# Designing a nanobody against Sm D2

The starting design is a 125-residue nanobody facing mainly the β-strands of its target, small nuclear ribonucleoprotein Sm D2 from Lotharella.

Target sequence: MDDNNSKFGSGPFILLKKSLTASAKIYVLTNDHHKFTGYLRSFDKHCNLIIENVTEIWHEKKKNNKKIITKEKYSPIIFLRGDTIIIVSKFHAN

Starting nanobody: QVQLVESGGGSVQAGGSLRLSCAASGRTSSIKAMAWFRQAPGKERENVAVIADSGGTTYYAESVKGRFTISRDNAKNTVYLQMNSLKPEDTAVYYCAAPSYPIRSLTEPSDYDYWGQGTQVTVSS

Numbering runs sequentially along each chain, without an antibody scheme. The binder's CDR3 forms backbone hydrogen bonds with target Ile77 and Phe79, CDR2 lies against target Arg41, Ile50 and Pro76, and CDR1 reaches target Phe79.

All structures and binding outcomes here come from computation rather than experiment. Each mutant is built on, and compared with, the current lead, the best design so far.

## Around target Phe79

Q: Binder Ile103 packs on target Phe79. Is the Ile103Ala mutant predicted to bind more strongly?

A: Yes, it is, and it becomes the current lead. Ala103 only grazes Phe79, while binder Pro102 gains contact with target Arg81. The smaller side chain may let the loop settle differently.

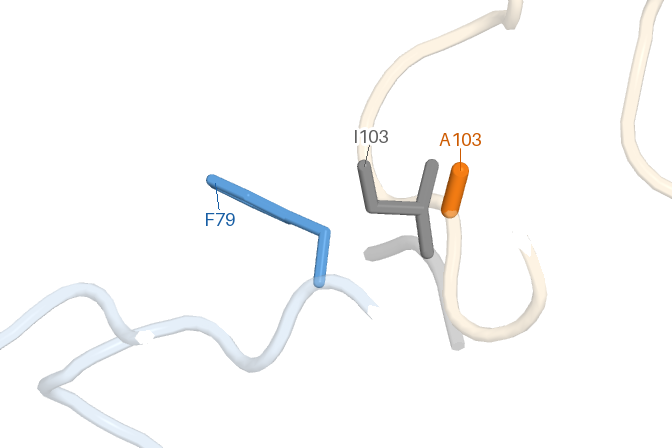
Ile103Ala beside target Phe79, with the old side chain gray, the new one orange and target residues blue. Throughout, dashed lines are the polar contacts of just the one model drawn; the text follows the consensus of the predictions, so the two can differ.

Q: Binder Lys32 now lacks a steady contact. Could Lys32Ile boost binding?

A: No, predicted binding stays level, so the lead is unchanged. Ile32 reaches target Phe79, apparently to little benefit.

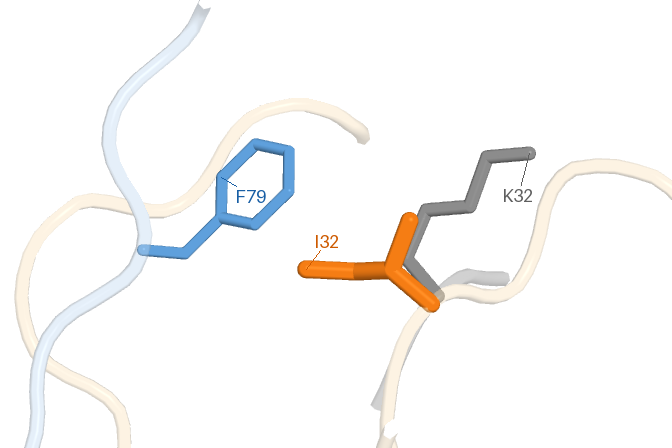
Lys32Ile beside target Phe79.

## CDR2 and the neighboring CDR3

Q: Binder Ser54 has no lasting contact either. Does Ser54Ile improve, impair or maintain binding?

A: It improves predicted binding and is kept. Ile54 hydrogen-bonds through its backbone to target Ser42 and nestles against Phe43, Asp44, Asn48, Leu49, Ile50 and Phe79. Burying this partly hydrophobic patch probably outweighs losing binder Pro102's contact.

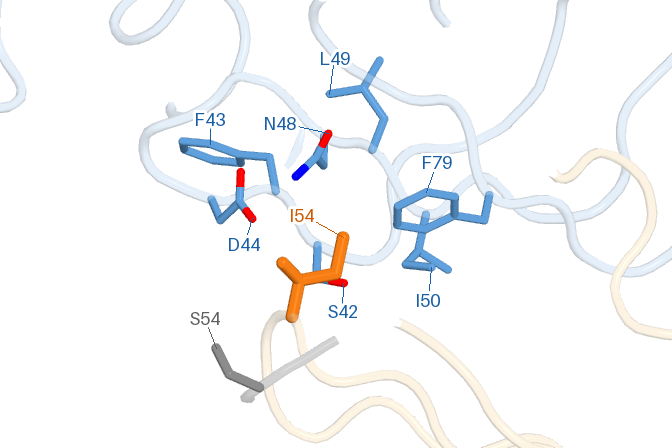
Ser54Ile near target Ser42, Phe43, Ile50 and Phe79, with the old binder laid onto the new pose.

Q: Binder Ile54 fills that patch, and Ala103 skims target Phe79. Is Ile54Leu with Ala103Val predicted to bind more strongly?

A: No, it appears comparable, and the lead stands. Leu54 covers similar ground and Val103 meets Phe79, but hydrogen bonds to target Ser42 disappear, as does binder Thr57's contact with target Arg41. Gains and losses may cancel.

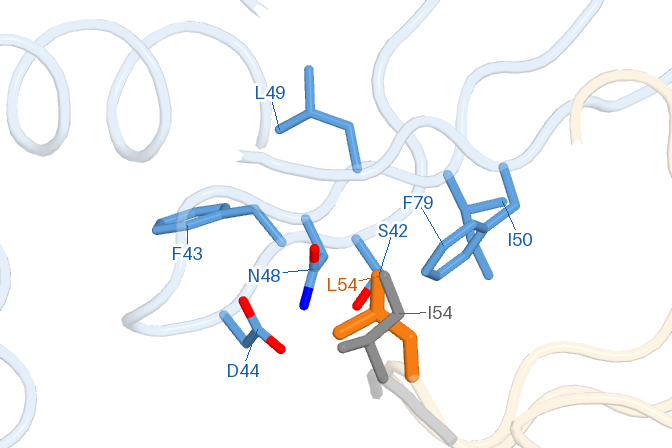
Ile54Leu near target Ser42, Phe43, Ile50 and Phe79.

Q: Binder Thr58 bonds through its backbone to target Arg41; Leu106 bonds to target Ile77 and rests on Ile77, Ile78 and Phe79. Could Thr58Arg with Leu106Glu boost binding?

A: No, predicted binding falls sharply, and both are dropped. No reliable pose emerges. A charge among hydrophobic residues is a plausible cause, though untested alone.

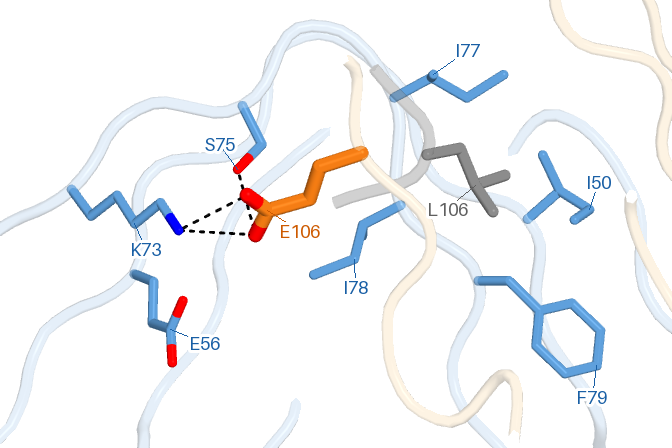
Leu106Glu near target Ile77, Ile78 and Phe79.

Q: Binder Thr57 touches target Arg41 and Ile50 and bonds to Ser42; Tyr101 contacts target Phe79 and Arg81. How do Thr57Phe and Tyr101Ile affect binding?

A: They impair predicted binding and are discarded. Phe57 adds target Ile77 but lacks the Ser42 bond, Ile101 finds no steady partner, and binder Thr107 leaves target Pro76. Either mutation could be responsible.

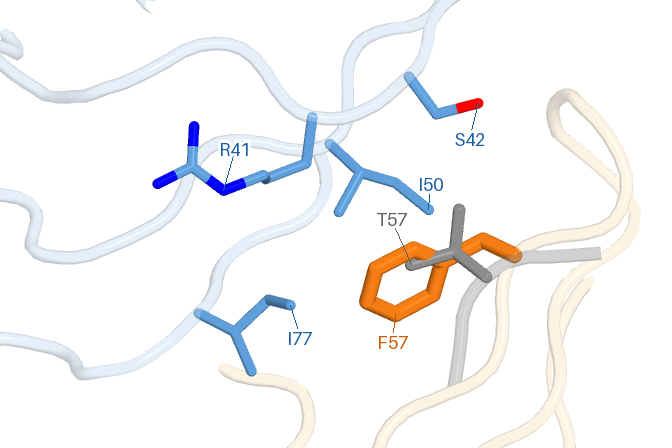
Thr57Phe near target Arg41, Ser42, Ile50 and Ile77.

Q: Binder Tyr59 lies on target Pro76 and Ile77, and Leu106 on target Ile77 through Phe79. Is Tyr59Trp with Leu106Phe predicted to bind more strongly?

A: No, it appears far weaker, so the lead remains. Trp59 adds target Glu52, while Phe106 trades target Ile78 for Ile50. The larger rings may crowd the area around Ile77.

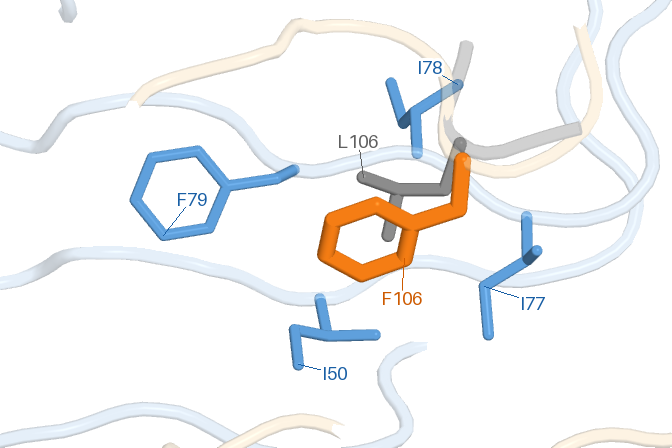
Leu106Phe near target Ile50, Ile77, Ile78 and Phe79.

Q: Binder Ile54 occupies the target's Phe43 patch, and Tyr59 covers target Pro76 and Ile77. Could Ile54Val with Tyr59Leu boost binding?

A: No, predicted binding drops steeply, and neither is kept. Val54 loses target Asp44 and Leu49, binder Leu59 and Thr107 both miss target Pro76, and binder Thr57 loses its hydrogen bond. Uncovering Pro76 may be costly.

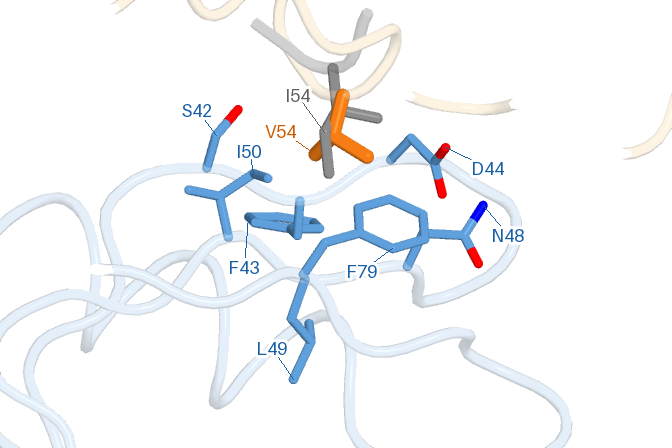
Ile54Val near target Ser42, Phe43, Ile50 and Phe79.

## The surface around target Ile50

Q: Binder Lys32 now touches target Phe79, and Ala52 touches target Ile50. What do Lys32Ile and Ala52Thr do to binding?

A: They improve predicted binding, giving a new lead. Both positions keep their partners, while binder Thr57 loses its bond to target Ser42. Lys32Ile was neutral earlier, hinting that Thr52 fits more snugly, but the background has since changed.

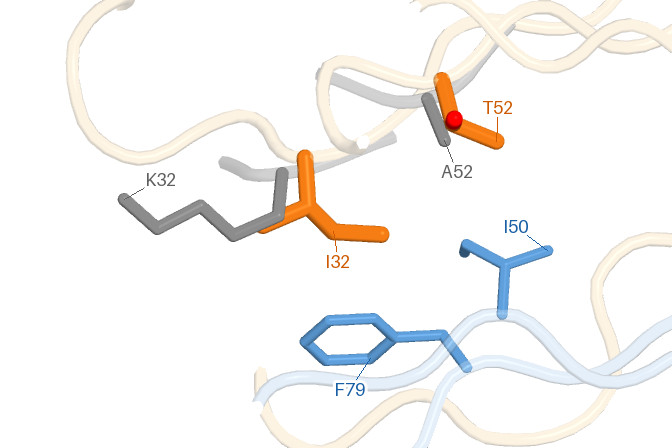
Lys32Ile and Ala52Thr beside target Ile50 and Phe79.

Q: Binder Ile54 sits against target Phe43, Ile50 and their neighbors. Is the Ile54Ser mutant predicted to bind more strongly?

A: No, it appears much weaker, so isoleucine stays. Ser54 holds no steady contact, suggesting that the patch needs a hydrophobic side chain.

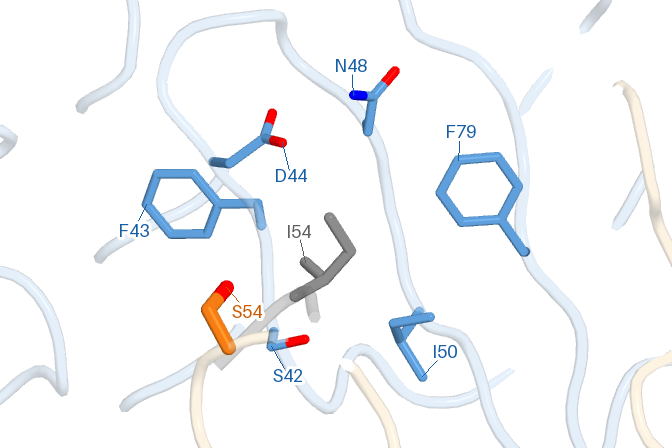
Ile54Ser near target Ser42, Phe43, Ile50 and Phe79.

Q: With binder Ile54 in that same patch, could Ile54Val alone boost binding?

A: No, predicted binding stays level, and the lead holds. Val54 retains the same contacts. Valine seems sufficient, which points toward Tyr59Leu in the earlier paired loss.

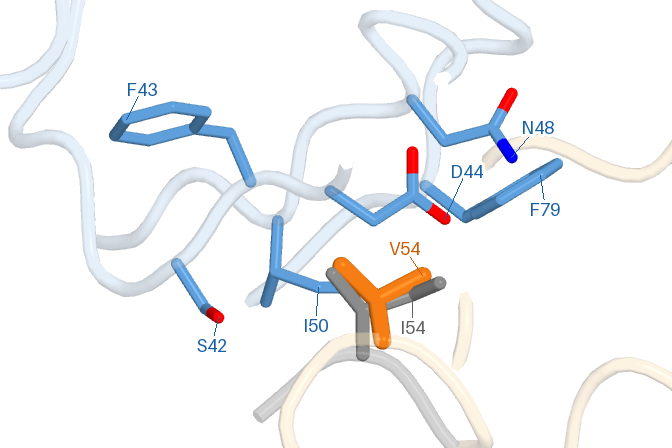
Ile54Val near target Ser42, Phe43, Ile50 and Phe79.

## Along the target strand from Ser75 to Arg81

Q: Binder Thr57 touches target Arg41 and Ile50. Binder Arg104 forms salt bridges with target Asp32 and Glu56, contacts Phe36 and Leu80, and bonds to Phe79's backbone. Do Thr57Val and Arg104Val improve, impair or maintain binding?

A: They improve predicted binding and are carried forward. Val57 keeps its partners; Val104 keeps the backbone bond and meets target Ile78. Binder Pro102 regains target Arg81, though binder Ile54 and Thr58 lose their backbone bonds. The salt bridges seem dispensable, perhaps because β-branched valine suits strand pairing, but neither mutation is isolated.

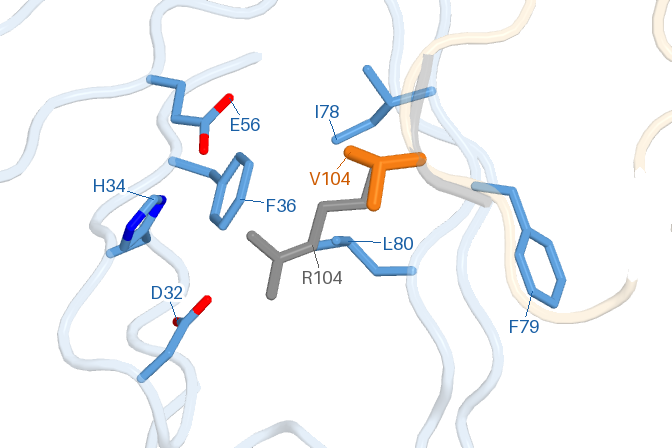
Arg104Val near target Asp32, Glu56, Ile78 and Phe79.

Q: Binder Tyr101 hydrogen-bonds to target Arg81, and Ser105 brushes target Lys73, Ser75, Ile77 and Ile78. Is Tyr101Met with Ser105Val predicted to bind more strongly?

A: No, it appears comparable and is set aside. Met101 only skims target Phe79, while Val105 contacts target Ser75 and Ile78. Backbone bonds from binder Ile54 to target Ser42 and binder Pro102 to target Arg81 may offset the lost tyrosine contact.

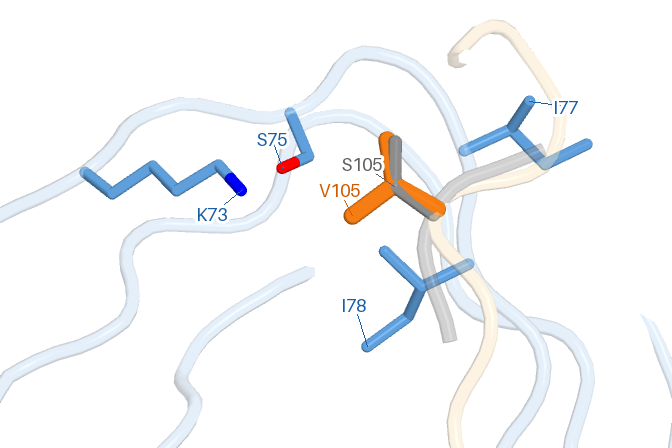
Ser105Val near target Lys73, Ser75, Ile77 and Ile78.

Q: Binder Thr58 now grazes target Glu52, and Tyr101 bonds to target Arg81. Could Thr58Arg with Tyr101Gln boost binding?

A: Yes, predicted binding rises, making this the current lead. Arg58's backbone bonds to target Arg41, while Gln101 hardly reaches target Phe79. Binder Ile54 and Pro102 gain the bonds just described, and Val104 shifts from target Ile78 to Phe79. Better backbone alignment may help, though neither new side chain explains the gain.

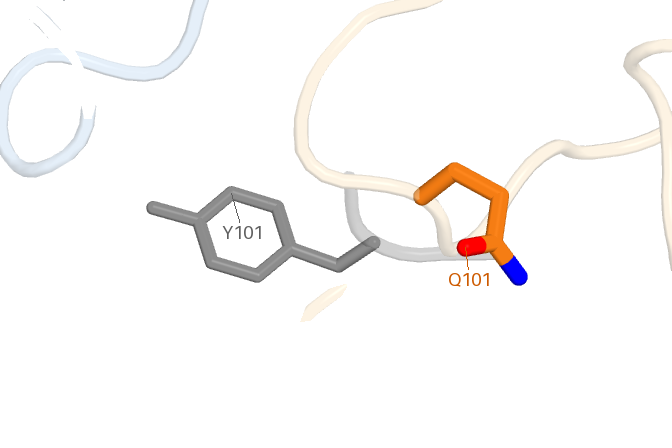
Tyr101Gln, with the old binder laid onto the new pose and no target residue close enough to draw.

Q: Binder Arg58 bonds to target Arg41, and Leu106 lies on target Ile77 through Phe79. How do Arg58Tyr and Leu106Gly affect binding?

A: They severely impair predicted binding and are dropped. The pose becomes uncertain. Glycine removes a hydrophobic side chain and loosens the backbone, a likely cause, although Tyr58 may contribute.

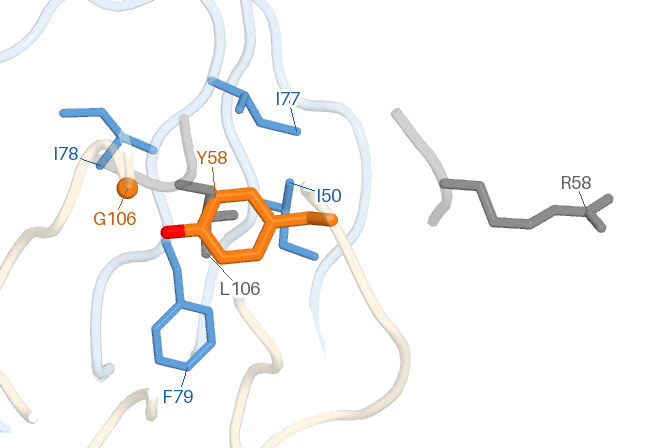
Leu106Gly and Arg58Tyr, with target Ile50, Ile77, Ile78 and Phe79.

Q: Binder Ile54 fills the target's Phe43 patch, and Ser105 now hydrogen-bonds to target Ser75. Is Ile54Leu with Ser105Ile predicted to bind more strongly?

A: No, it appears far weaker, and the lead stands. Leu54 keeps its partners and adds target Leu49; Ile105 presses on target Lys73, Ser75 and Ile78 without the hydrogen bond. Since Leu54 and Val105 were each tolerated in other pairs, isoleucine may be too bulky at 105.

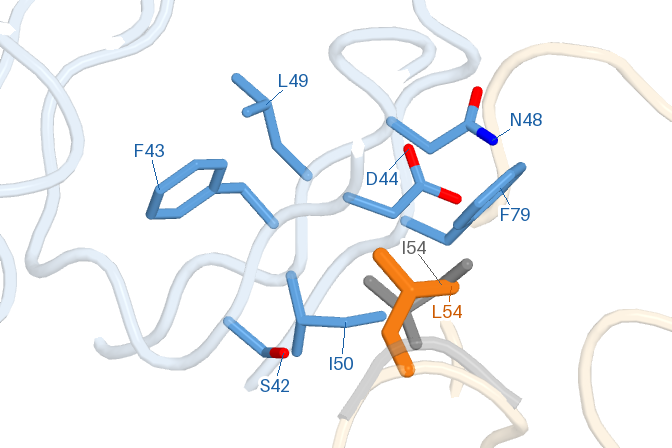
Ile54Leu near target Ser42, Phe43, Ile50 and Phe79.

## What the target favors

The best design carries Lys32Ile, Ala52Thr, Ser54Ile, Thr57Val, Thr58Arg, Tyr101Gln, Ile103Ala and Arg104Val. It is predicted to bind far better than the start, with a confidently modelled interface.

Final nanobody: QVQLVESGGGSVQAGGSLRLSCAASGRTSSIIAMAWFRQAPGKERENVAVITDIGGVRYYAESVKGRFTISRDNAKNTVYLQMNSLKPEDTAVYYCAAPSQPAVSLTEPSDYDYWGQGTQVTVSS

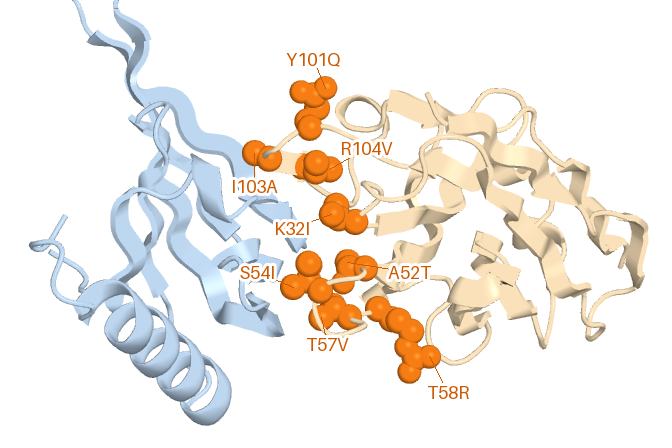
The final complex, with the target pale blue, the binder pale orange and changed side chains as orange spheres.

The predictions favor a compact hydrophobic side chain, isoleucine or valine, at binder position 54, against target Phe43, Ile50 and Phe79. They also favor a CDR3 whose backbone pairs with target Ile77, Phe79 and Arg81 through binder Leu106, Val104 and Pro102, with alanine at 103. Binder Ile32, Thr52 and Val57 suit the surface around target Phe79 and Ile50, although their gains came in pairs.

Keep binder Tyr59 and Leu106: every mutant replacing either fares far worse in the predictions, albeit always with a second mutation. Avoid serine at 54, and be wary of bulk at 57 or 105. The original salt bridges and the ring at 101 appear expendable.